The target is an HTH hxlR-type domain-containing protein from Actinomycetes.

Target sequence: MAEHVSGSLAPGADARVDSCDVRFVDVFKVLGKRWNGMIIVALMQRPARFGELSRMISGITDGILSDRLRELMAAGLVERRLAEGPATAVLYQLTAVGEDLRGAFQELRDWADRNDLGGHCAP

Starting antibody Fv, with heavy and light chains each numbered sequentially: VH: EVQLVQSGAELKKPGESLKISCKASGYSFTDYYIVWVRQMPGEGLEWMGSILPGESYIRYSLSFEGRVTFSVDKSTTTAYLQWSSLKVSDSAIYYCARDDLLKFPYPYFDPWGQGTLVTVSS VL: DIVMTQSPSSLSASVGDRVTITCRASQSTLFPVNWYQQKPGKAPKVLIYAASNLHSGIPSRFSGSGSGSHFTLTISSLQPEDFATYYCQEPAYGGRTTFGQGTKVEIK

Modelled complex:
């Protein structure tokens, strides 16, 4: 028997932090901010330039959009690249990690639909 | 009145080049994607790809990458679809359509051009 | 990518009939399905966007419903001008789109 197992008896020596708590904190630091979910969904529609995102997401200011894109890039969910062509343009797109959120967003939308949450845009 | 008007029908032989046009009017040409859609005889609609005229940003469907070229002329508000070497299997009706970015999160194609019939036969 | 399957592929109906066309996605769609009408020799036109929203100028006999992976277009009382081919569309998946194979509605 490893006597090191007895070394875990100290309360502060629980060496393993439950990754579930840390993961939810990190997830909601990103997804809990206003606009971040909509920026991600807009980029699931297509890669986009800053001006396109500004127009697609009603009510977001350019200052907030700039800050949120920087945060999403720092979180590893969004990246930017130079578009090919005669005029160089910066495109924002989801990383592979960001694209992996698609299933979660699809389930949230399906959950909202199943439960008839909120008003839908009506013509 | 937002309109897309396409060039007329084409009768071509295999190996020839072709450039067909889609003239846009009634809206800000550089602010909206133009998409191309193929419809082979008796078949359904097939998305070929899109171009954003303002930046010439292009996305091709995997089936069409390397087979066709999209371009625009901003001064005449015209989008183009080109083949360098036509095949008999390119015989189809080709539509252009507008994709409105401001319809997020509910995108759809509106309007459509009237279509250009391309016939390639030996 | 998403495969869109319509059923039936064709149908025959009489003026006044109620017609139902279904569109099934191979996986749940993040963006709701659109419906287009195409008459012979004509360009497609949008009927319904985002599953259930009637586009401007489209008669109220057309309706759409559904979510996730199953969508329905209904014509409550078929009119002579409704004989056409109908397409569903998954409108956006990373800058790509997919149409269903179409449903031809013919006069009986």
């Amino acid at each position: 028997m490893a006597e090191h197992v007895s070394g875990s008896l100290a309360p502060g020596a629980d060496a393993r932090v439950d990754s579930c708590d840390v993961r939810f904190v990190d997830v909601f630091k990103v997804l809990g901010k206003r606009w971040n979910g909509m920026i991600i969904v807009a980029l699931m529609q297509r890669p986009a330039r800053f001006g396109e995102l500004s127009r697609m997401i009603s009510g977001i200011t350019d200052g907030i959009l700039s800050d949120r894109l920087r945060e999403l890039m720092a979180a590893g969910l969004v990246e930017r690249r130079l578009a090919e062509g005669p005029a160089t343009a910066v495109l924002y797109q989801l990383t592979a990690v960001g694209e992996d959120l698609r299933g979660a967003f699809q389930e949230l939308r399906d959950w909202a639909d199943r439960n008839d949450l909120g008003g839908h845009c009506a013509p | 009145e937002v309109q897309l008007v396409q060039s007329g029908a084409e009768l071509k032989k295999p190996g020839e080049s072709l450039k067909i046009s889609c003239k846009a009017s009634g809206y800000s040409f550089t602010d909206y994607y133009i998409v191309w859609v193929r419809q082979m005889p008796g078949e359904g609609l097939e998305w070929m790809g899109s171009i954003l005229p303002g930046e010439s940003y292009i996305r091709y469907s995997l089936s069409f990458e390397g087979r066709v070229t999209f371009s625009v002329d901003k001064s005449t508000t015209t989008a183009y679809l080109q083949w360098s070497s036509l095949k008999v299997s390119d015989s189809a009706i080709y539509y252009c359509a507008r994709d409105d970015l401001l319809k997020f999160p509910y995108p759809y194609f509106d309007p459509w051009g009237q279509g250009t019939l391309v016939t390639v036969s030996s | 990518d998403i495969v869109m399957t319509q059923s039936p592929s064709s149908l025959s109906a009489s003026v006044g009939d109620r017609v139902t066309i279904t569109c099934r996605a191979s996986q749940s769609t993040l963006f709701p399905v659109n419906w287009y009408q195409q008459k012979p020799g004509k360009a497609p036109k949008v009927l319904i966007y985002a599953a259930s929203n009637l586009h401007s100028g489209i008669p109220s006999r057309f309706s759409g419903s559904g979510s996730g992976s199953h969508f329905t277009l209904t014509i409550s009382s078929l009119q002579p001008e409704d004989f056409a081919t109908y397409y569903c569309q998954e409108p956006a998946y990373g800058g790509r789109t997919t149409f269903g194979q179409g449903t031809k509605v013919e006069i009986k």

All structures and outcomes here are computed predictions about the binding interface, not measurements.

## Mutant 1: heavy 105, light 93

Swapping P to V at heavy position 105 and Y to F at light position 93 greatly reduces predicted binding. In the starting design, heavy P105 grazes target Q45, and light Y93 rests against target R102. The mutant has no reliable placement, so contacts cannot show whether losing proline's rigidity or tyrosine's hydroxyl matters more.

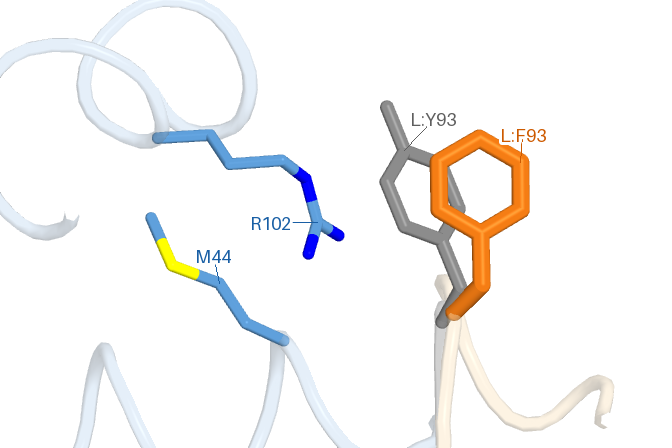
Y to F at light 93 is overlaid on the earlier pose near target M44 and R102, with the old side chain gray, the new orange and the target blue. Each close-up shows one of several predicted models, with close polar atoms joined by dashes; the text goes by what most predictions agree on, which may be fewer bonds.

## Mutant 2: heavy 104, light 93

With F to V at heavy position 104 and Y to V at light position 93, predicted binding is sharply reduced. Heavy F104, in CDR-H3, covers a hydrophobic patch of target M38, V41, A42 and M56. Valine may be too short to replace either ring, but the pose is uncertain and the swaps cannot be separated.

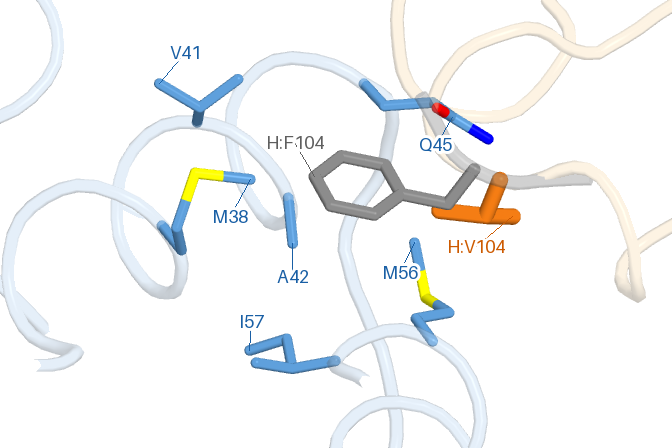
F to V at heavy 104 is overlaid on the earlier pose beside target M38, V41, A42 and M56.

## Mutant 3: heavy 57, light 53

Y to D at heavy position 57, paired with N to R at light position 53, leaves predicted binding much reduced. Heavy Y57 lies against target L91, while light N53 has no stable partner. Aspartate would suit a leucine neighbour poorly, though no dependable pose confirms this.

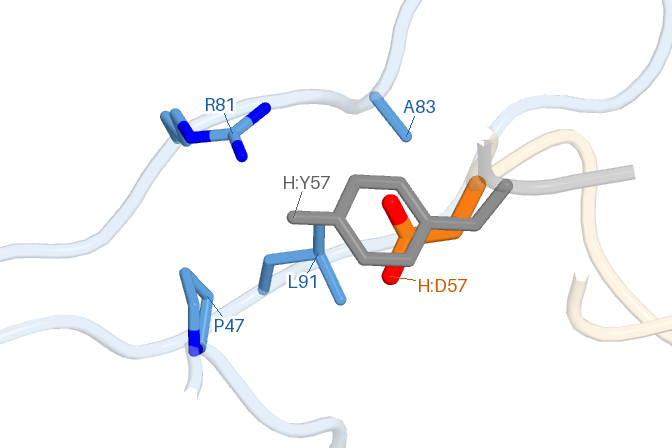
Y to D at heavy 57 appears with target P47, R81, A83 and L91.

## Mutant 4: heavy 99, light 95

This mutant carries D to Q at heavy position 99 and G to K at light position 95, and predicted binding is greatly reduced. Neutral glutamine cannot keep heavy D99's salt bridge to target R46. Lysine may also disturb light G95's backbone hydrogen bond to target Q45, although the new contacts are unresolved.

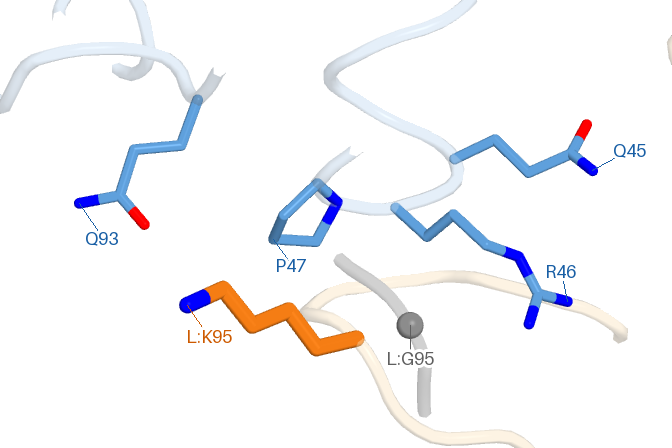
G to K at light 95 is overlaid on the earlier pose near target Q45, R46 and P47.

## Mutant 5: heavy 106 and 107

Swapping Y to G at heavy position 106 and P to D at heavy position 107 reduces predicted binding. The tyrosine only brushes target C121, and the proline sits against target Q45. Together the swaps may loosen CDR-H3, which would fit the mutant's uncertain placement.

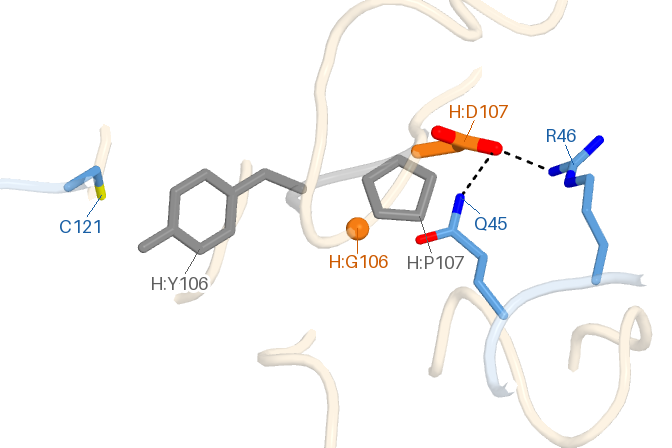
Y to G at heavy 106 and P to D at heavy 107 appear with target Q45, R46 and C121.

## Mutant 6: light 53 and 95

After N to T at light position 53 and G to D at light position 95, predicted binding is strongly reduced. No trustworthy pose emerges. Of the two original residues, only the glycine steadily contacts the target, making its loss the likelier cause.

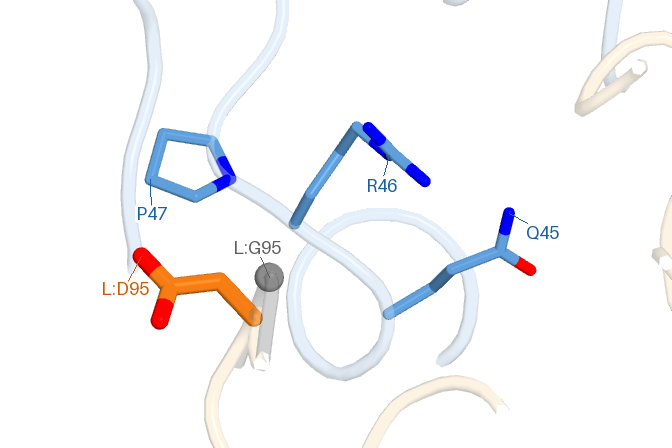
G to D at light 95 is overlaid on the earlier pose beside target Q45, R46 and P47.

## Mutant 7: heavy 57

Y to R at heavy position 57 greatly reduces predicted binding. This single swap shows that the position matters, though the arginine cannot be placed reliably. It removes the ring lying on target L91, and its positive charge may be unwelcome near target R81.

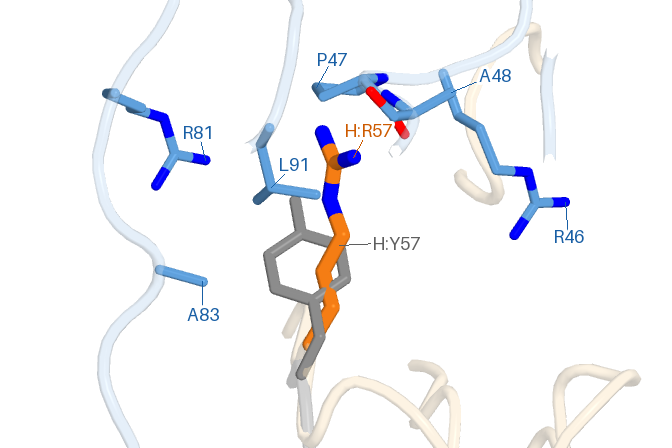
Y to R at heavy 57 is overlaid on the earlier pose among target P47, R81, A83 and L91.

## Mutant 8: light 95

With G to L at light position 95, predicted binding is sharply reduced. Leucine is uncharged, yet the pose still becomes uncertain. Glycine's small size or backbone freedom probably helps CDR-L3 approach the backbone of target Q45.

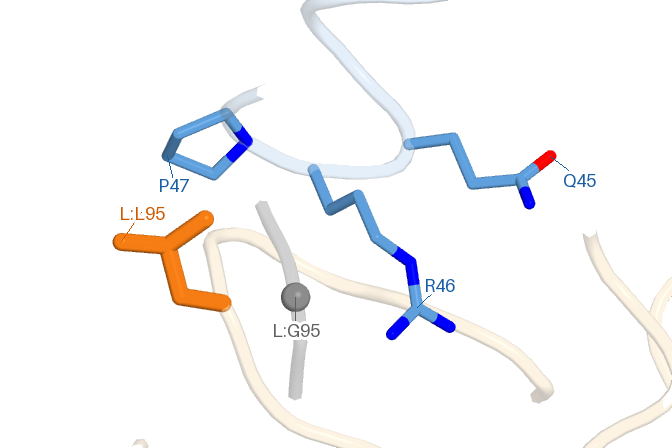
G to L at light 95 is overlaid on the earlier pose near target Q45, R46 and P47.

## Mutant 9: light 32

P to Y at light position 32 improves predicted binding. The proline has no lasting target contact, whereas tyrosine reaches from CDR-L1 to lie against target R109 and D113 and hydrogen-bond to the latter. A ring with a polar tip seems well suited to this charged helix surface. Light S28 also gains packing against target Q106. This mutant becomes the running best.

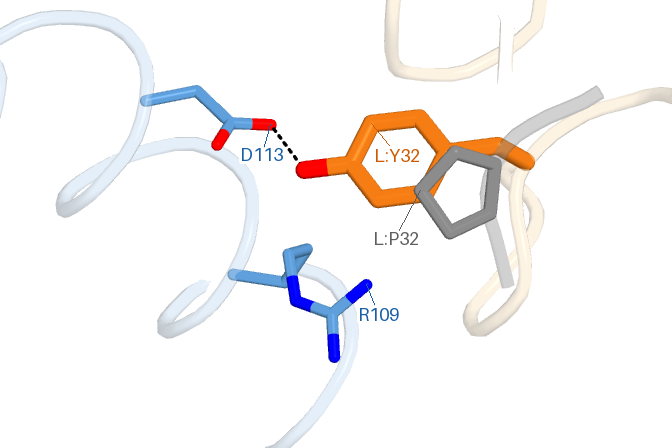
P to Y at light 32 appears with target R109 and D113.

## Mutant 10: light 29

Swapping T to H at light position 29 leaves predicted binding greatly reduced relative to the new running best. Threonine only skims target Q106, and the mutant's pose is unresolved, so the contacts do not explain so large a loss.

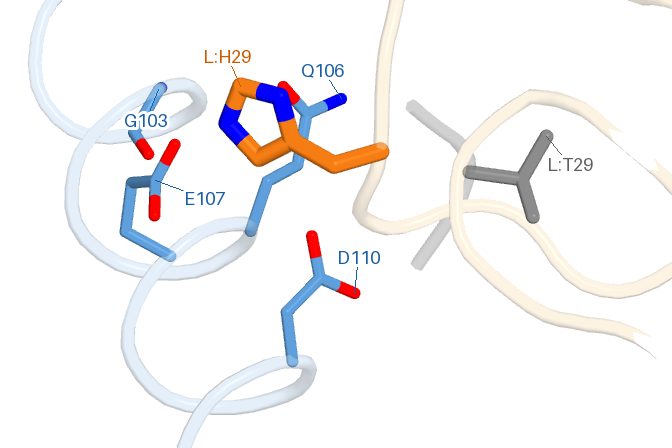
T to H at light 29 is overlaid on the earlier pose near target Q106, E107 and D110.

## Mutant 11: light 95

G to K at light position 95, now tried alone, strongly reduces predicted binding. The binder has no convincing placement even with heavy D99 retained. As with leucine, a long side chain probably disrupts the close backbone approach to target Q45.

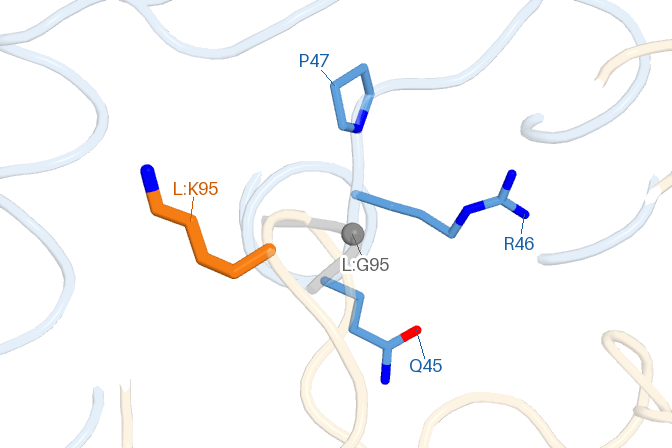
G to K at light 95 appears with target Q45, R46 and P47.

## Mutant 12: heavy 104, light 30

When F to S at heavy position 104 joins L to I at light position 30, predicted binding is greatly reduced. Small, polar serine is unlikely to cover phenylalanine's hydrophobic patch. Light L30 nestles against target M44, F105 and Q106, where isoleucine's earlier branching may fit poorly. The pose is unreliable, and either swap could be responsible.

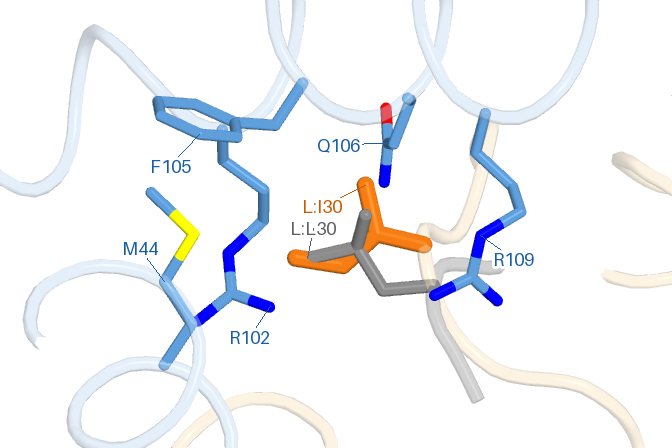
L to I at light 30 is overlaid on the earlier pose among target M44, F105, Q106 and R109.

## Mutant 13: light 93

Y to T at light position 93 reduces predicted binding. Tyrosine's packing against target R102 gives way to glancing contacts with target M44 and Q45, and light Y32 loses its packing against target D113. Threonine appears to lack the necessary reach.

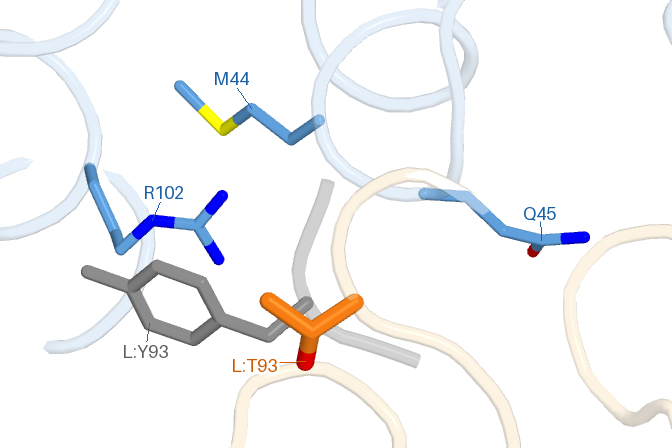
Y to T at light 93 appears with target M44, Q45 and R102.

## Mutant 14: heavy 57, light 95

With Y to F at heavy position 57 and G to N at light position 95, predicted binding is reduced. Phenylalanine keeps the running best's contacts with target A83 and L91 and adds target P47 and R81. Asparagine leans on target R46 but loses the backbone bond to target Q45. Light G94 also loses its bond to target M44, and light S28 its packing against target Q106. These losses plausibly outweigh the gains, though neither swap is isolated.

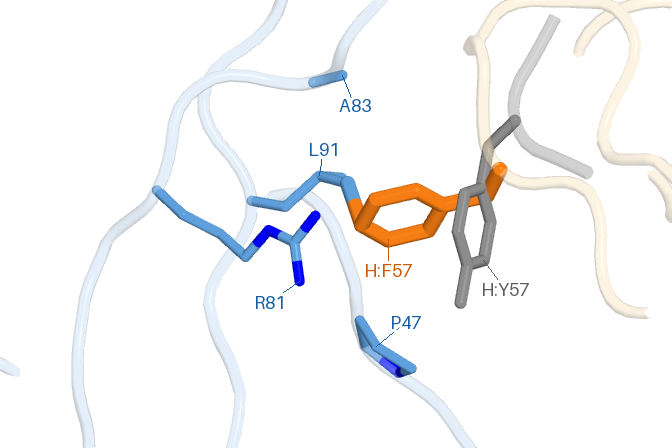
Y to F at heavy 57 appears with target P47, R81, A83 and L91, with the old binder overlaid on the new pose.

## Mutant 15: light 31

Swapping F to Y at light position 31 sharply reduces predicted binding. Phenylalanine sits against target V41, M44 and Q45. The mutant cannot be placed with confidence, but this largely nonpolar site may offer an added hydroxyl neither room nor a partner.

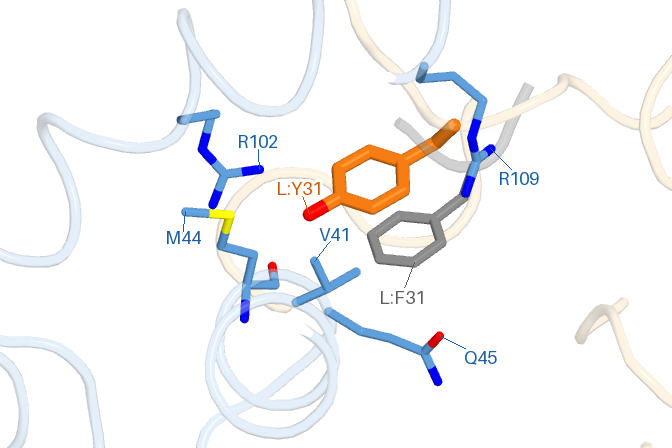
F to Y at light 31 is overlaid on the earlier pose beside target V41, M44 and Q45.

## Mutant 16: light 94

With G to R at light position 94, predicted binding is improved. Glycine makes backbone hydrogen bonds to target M44 and Q45, while arginine reaches target E99, packing against it and forming a salt bridge. That attraction apparently outweighs the nearby positive charge of target R102. The swap joins light Y32 in the running best.

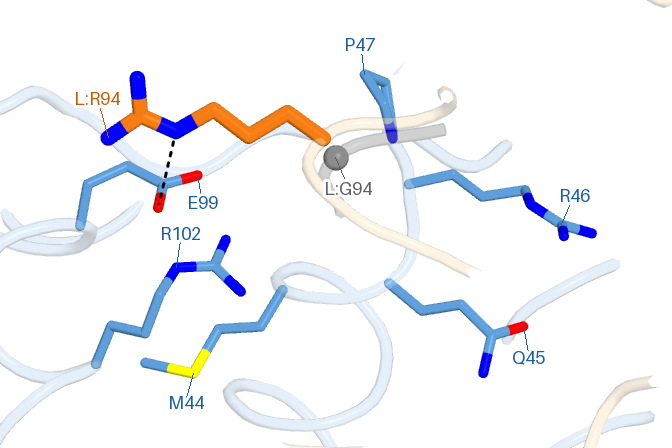
G to R at light 94 appears with target M44, Q45, E99 and R102.

## Mutant 17: heavy 53 and 102

P to G at heavy position 53 and L to Y at heavy position 102 together improve predicted binding. Neither residue at heavy 53 steadily touches the target. At heavy 102, leucine meets only target R55, while tyrosine spans target E52, R55 and M56.

Heavy Y32 gains a hydrogen bond to target R55, but heavy Y33, L52 and E55 lose packing against target R46, E52 and R49, respectively. The broader ring may explain the improvement, though added flexibility in CDR-H2 could contribute. Both swaps are kept.

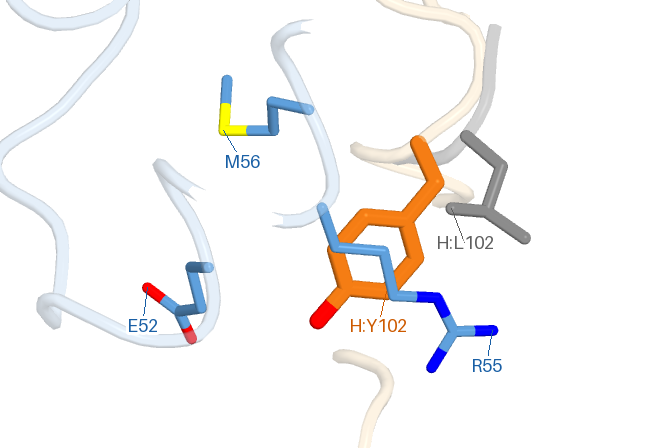
L to Y at heavy 102 appears with target E52, R55 and M56.

## The overall best

Mutant 17 is the overall best, with predicted binding greatly improved over the start. It carries light Y32 and R94 and heavy G53 and Y102.

Final sequence: VH: EVQLVQSGAELKKPGESLKISCKASGYSFTDYYIVWVRQMPGEGLEWMGSILGGESYIRYSLSFEGRVTFSVDKSTTTAYLQWSSLKVSDSAIYYCARDDLYKFPYPYFDPWGQGTLVTVSS VL: DIVMTQSPSSLSASVGDRVTITCRASQSTLFYVNWYQQKPGKAPKVLIYAASNLHSGIPSRFSGSGSGSHFTLTISSLQPEDFATYYCQEPAYRGRTTFGQGTKVEIK

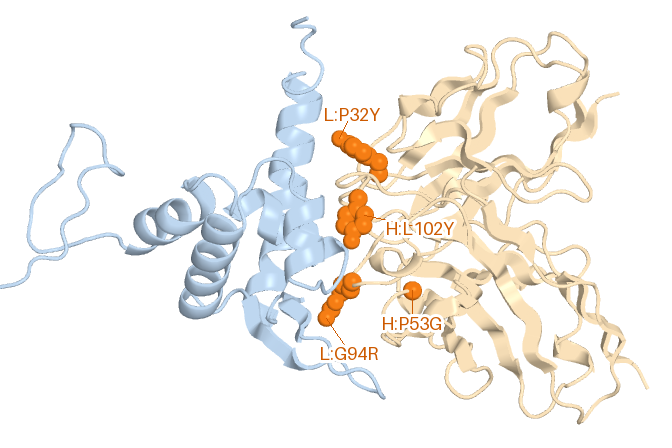
The final complex shows the target in pale blue, the binder in pale orange and the changed side chains as orange spheres.

## What this target wants

The predictions favor a hydrophobic centre, with heavy F104 and light L30 and F31 covering the target's helical surface around M38, V41, M44 and F105. Beside it, light R94 and G95 both make backbone hydrogen bonds to target Q45 in the final model, and acidic heavy D99 pairs with target R46.

Around this centre, they favor side chains with reach: tyrosines at light 32, light 93 and heavy 102 against charged helix surfaces, a ring at heavy 57 against target L91, and arginine at light 94 for target E99.

They disfavor shrinking the contacting aromatics, placing charge at heavy 57, adding a hydroxyl at light 31, putting histidine at light 29, or replacing glycine at light 95.